Substitutions in a minibinder against a Paramecium C2 domain-containing protein

The target, a C2 domain-containing protein from Paramecium (possibly just one domain of it): MYKISILSVTFPNNNNKQDIYCKLTEGDQAYQTKVDMDTITIAKWDQNFNVKQTQSEITFSIHLWKGENKDQLLTETKVKWEQLLTMTNTPQTIKFNVCEMSLIIEEVTIPSNEAQIKQFQKYLSDTGLEQSFKLIFAEILSKKIDRSEVFTYTALRLRQIGEDLKMFLTNNHKMSQLLNNISEVQQDDEPDQFLESQDQ

The starting binder, 83 residues long: SEKLSKEELIEYLEVLADIAGVLFYRMKENGFSDEEIEKVEEKFEDDKERVKEVYEKTGDKEKILDLAANILASMYMIILERQ

Predicted structure:
Amino acid sequence: MYKISILSVTFPNNNNKQDIYCKLTEGDQAYQTKVDMDTITIAKWDQNFNVKQTQSEITFSIHLWKGENKDQLLTETKVKWEQLLTMTNTPQTIKFNVCEMSLIIEEVTIPSNEAQIKQFQKYLSDTGLEQSFKLIFAEILSKKIDRSEVFTYTALRLRQIGEDLKMFLTNNHKMSQLLNNISEVQQDDEPDQFLESQDQ
Amino acid sequence: SEKLSKEELIEYLEVLADIAGVLFYRMKENGFSDEEIEKVEEKFEDDKERVKEVYEKTGDKEKILDLAANILASMYMIILERQ
Repeated sequence: MYKISILSVTFPNNNNKQDIYCKLTEGDQAYQTKVDMDTITIAKWDQNFNVKQTQSEITFSIHLWKGENKDQLLTETKVKWEQLLTMTNTPQTIKFNVCEMSLIIEEVTIPSNEAQIKQFQKYLSDTGLEQSFKLIFAEILSKKIDRSEVFTYTALRLRQIGEDLKMFLTNNHKMSQLLNNISEVQQDDEPDQFLESQDQ
Repeated sequence: SEKLSKEELIEYLEVLADIAGVLFYRMKENGFSDEEIEKVEEKFEDDKERVKEVYEKTGDKEKILDLAANILASMYMIILERQ
């Protein structure tokens, strides 16, 4: 498994503002960066994706964001995994017809077993995330929030609740941290001496 | 344990879909591809059918709320995992 960090793309000959994003496709895996608004020369994303090698090649494509099904492909290229892996852990350049992209590829180990799913379900229950959504759901129903306002109401409540949960999620959310430490840490809402500590 | 009427179930499914819409919007904002979002949408449609099945078997309001909350929390974790 590899972590691909899509850093930036440079258009040396572009003079117009464009809203730009990058897609990465590998077999059945598909990822997309955020949109960089008003790009002229450089779009910066600094986003990473965990990609499993299943094919011999990866496709990178650059798109204009137009909104609602109007997005346009600017350019694309296919790159062999073999080539990408010659320069791990260091910035490398992918050339397109009209631009150049900078990326980093790193080898990572991320467990992908069923025990991981069970640990996430327990984590969801223990952190109050399920209870938070249950609360939002119940609030909308009991307060009879108009359906035209449900989107805004939910977004605001998630932000408020997310600030309260950020402390728990930041400490335990990362995949590798959760997998390495789940058996050792059930903290924050357990003030008694139930803490179990194990280093892995 | 409190039971849901069929009219209440319809309202619950509508609210569930409206909340899920927020999470789909957040997925787009956080760089999920159209194909990734379509896969989550397909799972969400299956999850809505599961809510209907639990309703037909139990009619239990609390079980429906718990299942709805689990569906939404699972979708939210997919977004957080991307970070």

The site is mainly helical. Target residues F133, F137, I140, L141 and F151 form a hydrophobic surface, with the charged E130, K134 and R147 alongside. The three-helix binder meets it chiefly through helices 1 and 3. All structures and outcomes here come from computer prediction, and none is measured. Substitutions are always in the binder, and each mutant is built on the running best and compared with it.

1. Problem: Binder E14 forms a salt bridge with target R147, and L23, also in helix 1, rests on target F133. Is E14→Y with L23→R a predicted upgrade or downgrade for binding? Solution: A large downgrade, so the starting design remains the running best. The mutant has no reliable placement on the target. Losing a charge pair and pushing a charge against a hydrophobic ring are both plausible causes, but their effects cannot be separated.

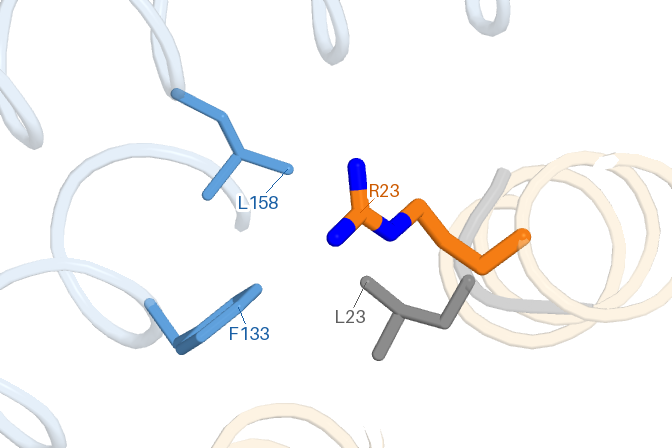
L23→R overlaid on the earlier pose near target F133 and L158, with the old side chain gray, the new one orange and target residues blue. The close-ups each come from a single predicted structure, whose polar contacts are dashed; the text counts only contacts that most of the models share.

2. Problem: In helix 1, V15 touches target F137 and I140, while V22 touches target F151, T154 and A155. Is the modelled interaction likely to be reinforced by V15→H with V22→I? Solution: No, it is likely undermined, and both are dropped. The complex cannot be modelled with confidence. A polar histidine may suit the greasy surroundings of position 15 poorly, though the isoleucine could also contribute.

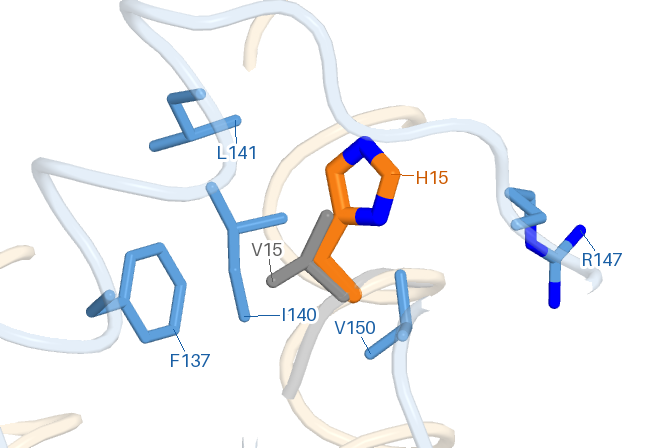
V15→H overlaid on the earlier pose, with target F137, I140, L141, R147 and V150.

3. Problem: V22 lies against target F151, T154 and A155. State whether V22→Y alone is predicted to be favourable or unfavourable for binding. Solution: Favourable, and this mutant becomes the running best. Y22 keeps the same partners, while the binder shifts and its N70 stops packing against target E130. The broad ring probably covers this patch more fully than valine can.

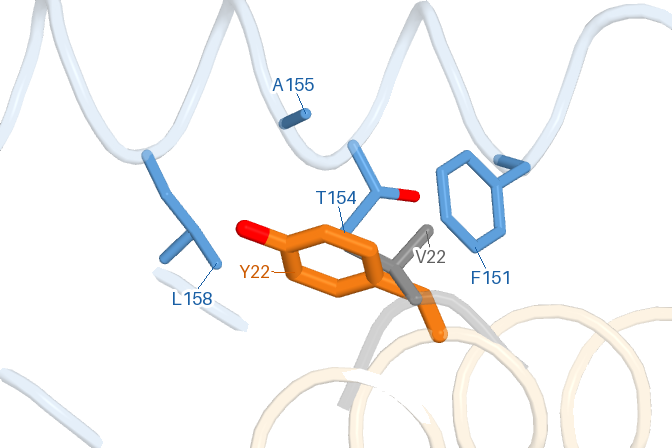
V22→Y with target F151, T154, A155 and L158.

4. Problem: I19, in helix 1, sits among target F133, F137 and I140. For predicted binding, is I19→M an upgrade or a downgrade? Solution: Neither; it is a sideways move, and I19 stays. With the pose shifted, M19 retains those neighbours and also reaches target I136. One hydrophobic side chain seems to serve about as well as the other, despite the added reach.

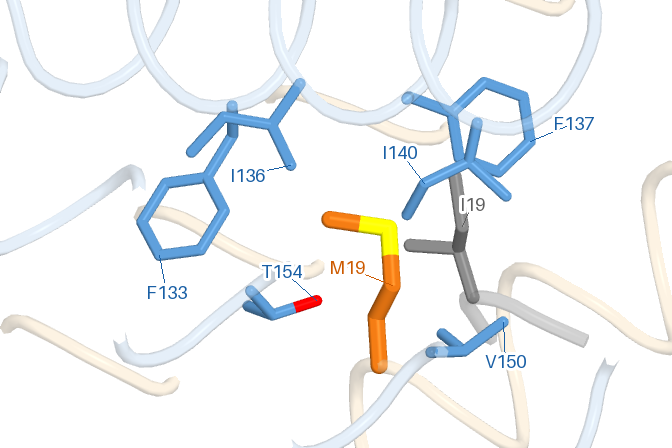
I19→M with target F133, I136, F137 and I140.

5. Problem: L23 contacts target F133, whereas K43 in helix 2 has no lasting partner on the target. Are L23→Y and K43→E expected to reinforce the interaction? Solution: No, they likely undermine it severely, and neither is kept. No dependable pose emerges. As in mutant 1, leucine gives way to something larger and more polar, which suggests that position 23 needs a compact hydrophobe. Both mutants carry a second substitution, however, so this remains an inference.

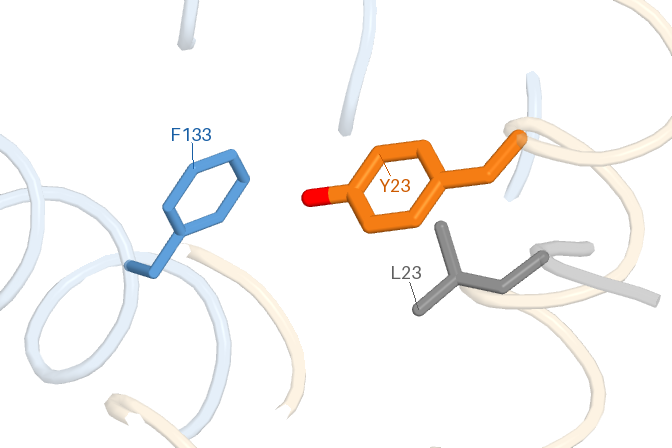
L23→Y beside target F133.

6. Problem: E11 in helix 1 leans on target L141, and R82 in helix 3 makes no consistent target contact. Is E11→A with R82→M favourable or unfavourable for computed binding? Solution: Strongly unfavourable, and the running best stands. The binder's position becomes uncertain. Alanine may be too short to cover L141, and removing two charges could affect the binder's own helices, but the known contacts do not explain so large a drop.

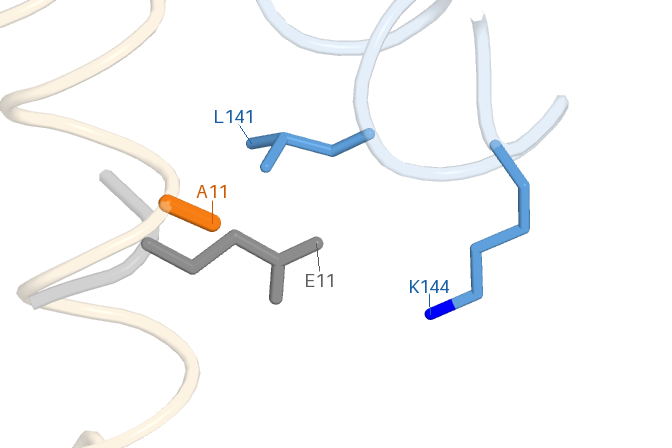
E11→A overlaid on the earlier pose, near target L141 and K144.

7. Problem: D66 in helix 3 makes a salt bridge with target K134. Is D66→Y a predicted upgrade or downgrade for binding? Solution: A downgrade, so D66 stays. Y66 lies against target E130 and K134, but the charge pairing is gone. The pose also shifts, separating binder A73 from target E130 and binder M77 from target L124. The ring's packing apparently cannot repay these losses.

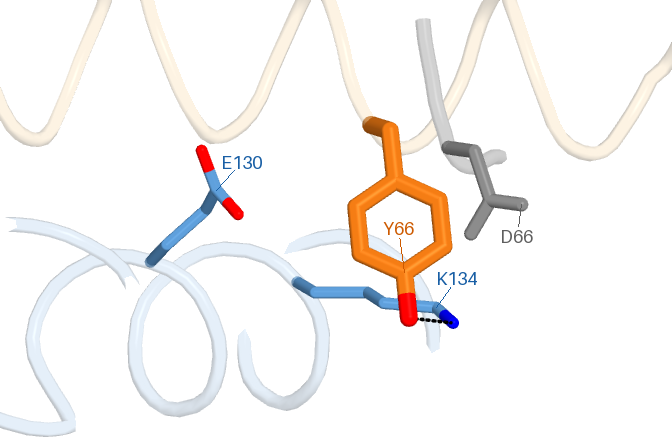
D66→Y with target E130 and K134.

8. Problem: K43 in helix 2 has no steady partner on the target. Is K43→R likely to reinforce the modelled interaction? Solution: No, it likely leaves it as is, and K43 is retained. Although the pose moves, R43 finds no regular partner either. Preserving the charge at a position outside the interface would be expected to matter little.

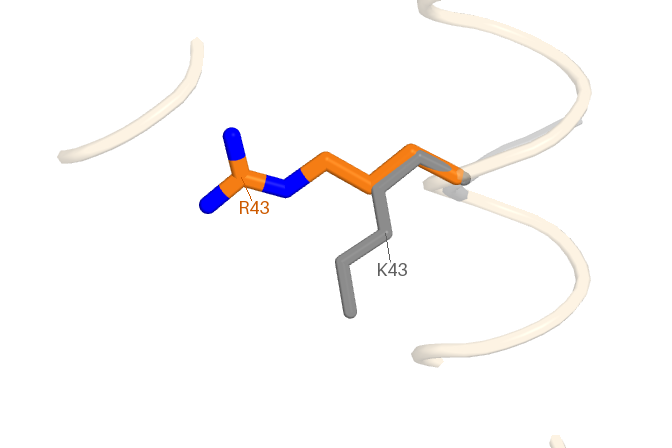
K43→R with the old binder overlaid on the new pose and no target residue near enough to draw.

9. Problem: D46 in helix 2 makes no persistent target contact, and S74 in helix 3 only grazes target L124. State whether D46→K with S74→T is favourable or unfavourable for predicted binding. Solution: Favourable, and both enter the running best. T74 packs against target F120, while K46 remains without a partner. The binder shifts and picks up a target loop: V54 meets target L195, and L67 and N70 meet target F194. Threonine's extra methyl group and the wider interface may explain the gain, although the charge reversal could contribute too.

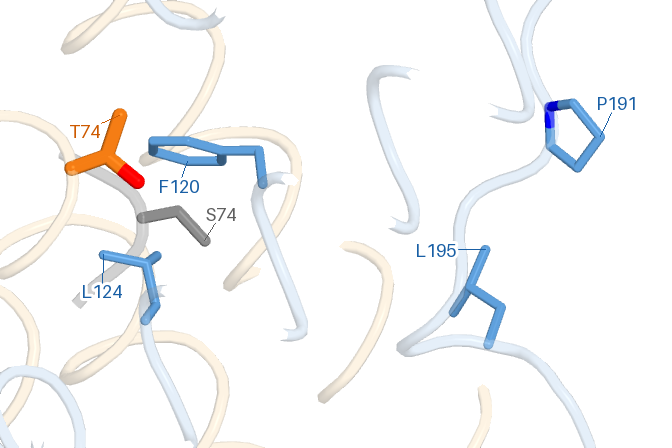
S74→T with target F120, L124, P191 and L195.

10. Problem: R50 in helix 2 now forms a salt bridge with target D192, and L65 in helix 3 touches target K134 and F137. Is R50→F with L65→F a predicted upgrade or downgrade? Solution: Neither, and the pair is not carried forward. F50 trades the salt bridge for packing on target L195, F65 extends to target A138 and L141, and binder I64 gains target F137. Meanwhile binder E11, Y12 and V54 lose target L141, F137 and L195, respectively. The new rings seem largely to take over surface that was already covered.

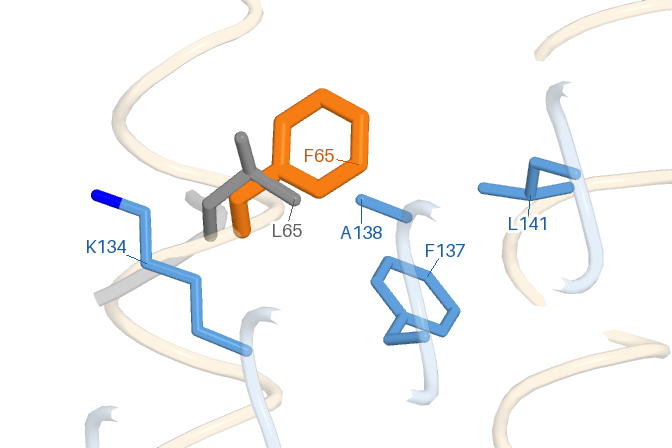
L65→F with target K134, F137, A138 and L141.

11. Problem: L72 in helix 3 rests against target F133. Is L72→F expected to reinforce the interaction? Solution: No, it likely undermines it, so L72 stays. F72 touches target F133, F137, I140, V150 and T154, but the binder adopts a different pose. The ring probably does not fit the original arrangement, and more neighbours for one side chain need not mean a better interface overall.

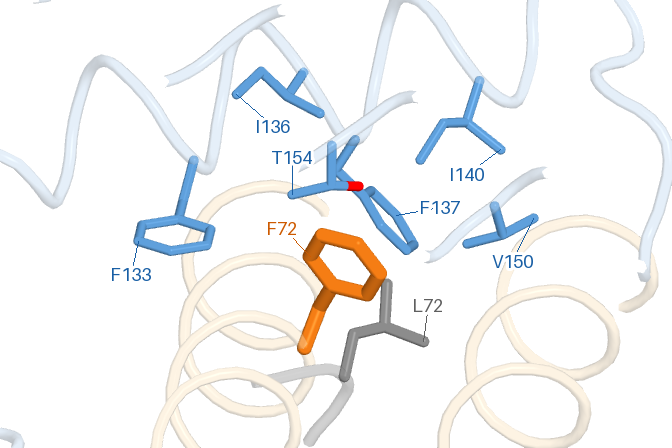
L72→F among target F133, F137, I140, V150 and T154.

12. Problem: In helix 3, K63 brushes target F194 and E196, and L72 contacts target F133. Is K63→Y with L72→I favourable or unfavourable for modelled binding? Solution: Very unfavourable, and both are discarded. The prediction offers no trustworthy pose. Isoleucine matches leucine in size but branches closer to the backbone, so shape may matter at position 72. Losing the lysine near acidic E196 might also hurt.

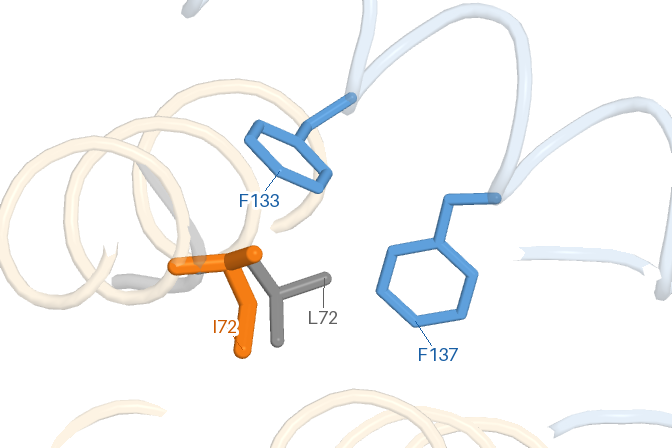
L72→I with target F133 and F137.

13. Problem: I19 packs against target F133, F137 and I140, while K28, also in helix 1, has no stable target contact. Is I19→V with K28→Y an upgrade or a downgrade in predicted binding? Solution: Neither, and the running best is unchanged. V19 only skims target F133, I140, V150 and T154, and Y28 gains no partner. Together with mutant 4, this suggests that position 19 tolerates aliphatic side chains of different lengths.

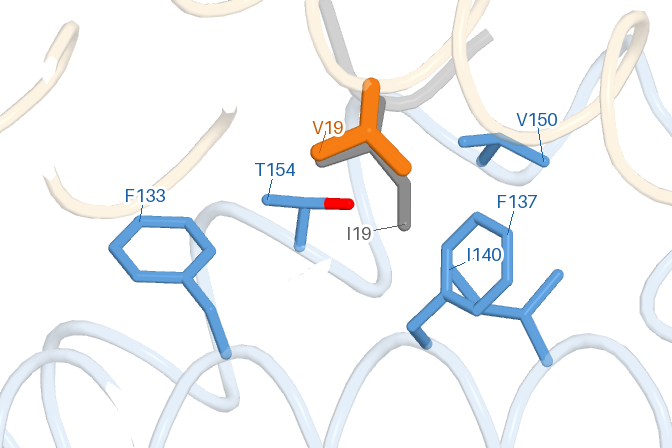
I19→V with target F133, F137, I140, V150 and T154.

14. Problem: N70 in helix 3 hydrogen-bonds to target Q121 and E130 and touches target F194, while L72 lies on target F133. Are N70→F and L72→V likely to reinforce the computed interaction? Solution: No, they likely weaken it greatly, and neither is adopted. The binder cannot be placed reliably. Phenylalanine cannot make asparagine's side-chain hydrogen bonds, and valine may leave a gap beside F133. Either or both could be responsible.

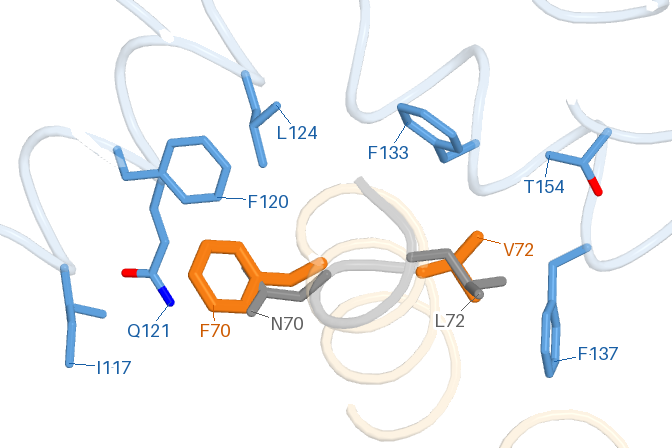
N70→F and L72→V with target F120, Q121, L124, F133 and F137.

15. Problem: In helix 3, M77 now packs against target Y123, L124 and L179, and I78 lightly touches target L179. State whether M77→A with I78→K is predicted to be favourable or unfavourable. Solution: Favourable, and both join the running best. A77 sits against target F120, and K78 grazes target S183. Binder L80 gains target L129, while binder L65 loses target K134. The small alanine may let the helix settle closer, and lysine may suit a mostly exposed position, but neither is tested alone.

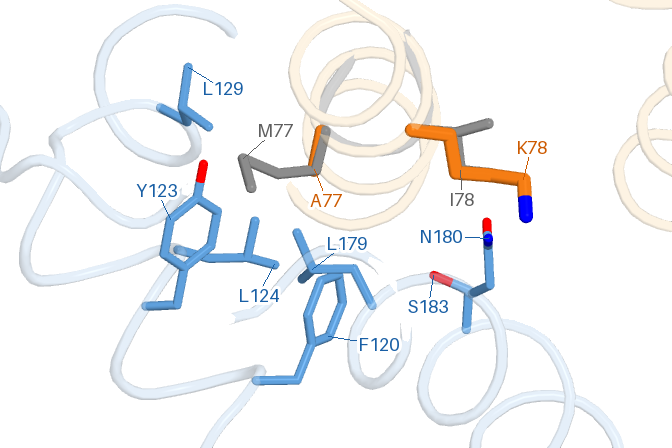
M77→A and I78→K with target F120, Y123, L124, L129, L179 and S183.

16. Problem: Neither E36 in helix 2 nor Q83 at the binder's tip holds a steady target contact in the running best. Is E36→R with Q83→M a predicted upgrade or downgrade? Solution: Neither; it is a sideways move and is not kept. R36 just reaches target N180 and S183, and M83 stays unengaged. Such peripheral contact probably adds too little to matter.

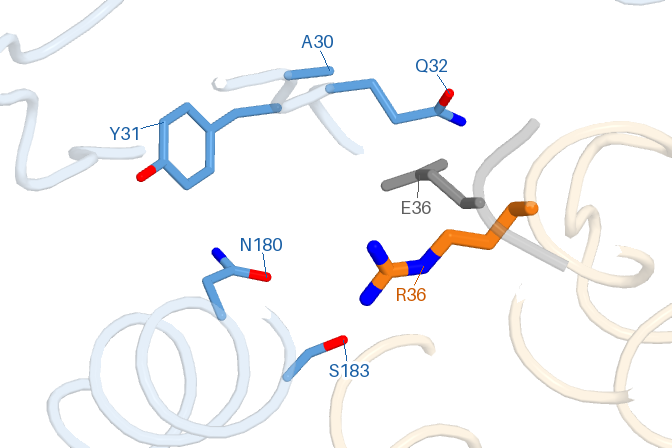
E36→R with target A30, Y31, Q32, N180 and S183.

The overall best is mutant 15, which carries V22→Y, D46→K, S74→T, M77→A and I78→K. It has a confidently modelled interface and is predicted to bind far better than the starting design.

Its sequence: SEKLSKEELIEYLEVLADIAGYLFYRMKENGFSDEEIEKVEEKFEKDKERVKEVYEKTGDKEKILDLAANILATMYAKILERQ

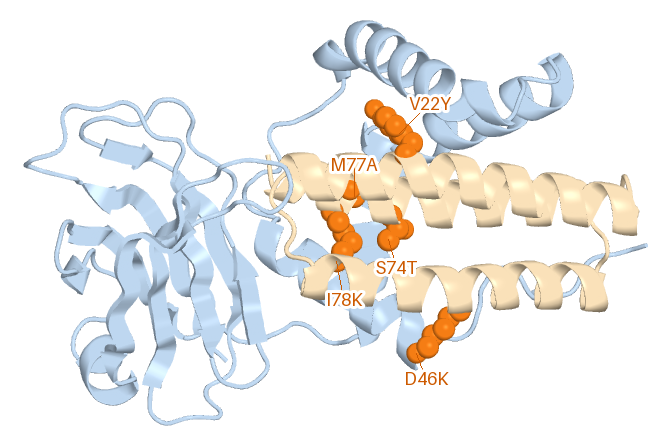
The whole final complex, with the target pale blue, the binder pale orange and the side chains that differ from the start as orange spheres.

The predictions favor a hydrophobic core in which binder V15, I19, L23 and L72 cover target F133, F137 and I140. Position 19 accepts methionine and apparently valine, whereas leucine fares best at 23 and 72, although only L72→F is tested alone. The clearest gain from a single substitution is tyrosine at binder position 22, which in the final model covers target F151, T154, A155 and L158. Near target F120, the favored design has the small side chains T74 and A77, each introduced with another substitution. Binder V54 and L67 extend the interface onto the target loop bearing F194 and L195.

Around this core, the predictions favor keeping the polar partners: binder E14 and D18 with target R147, binder E62 and D66 with target K134, and binder N70 with target Q121 and E130. Of these, only D66 is tested in isolation. They argue against replacing that aspartate with an aromatic ring, against enlarging L72 and, more tentatively, against putting polar or charged groups at binder positions 15 and 23.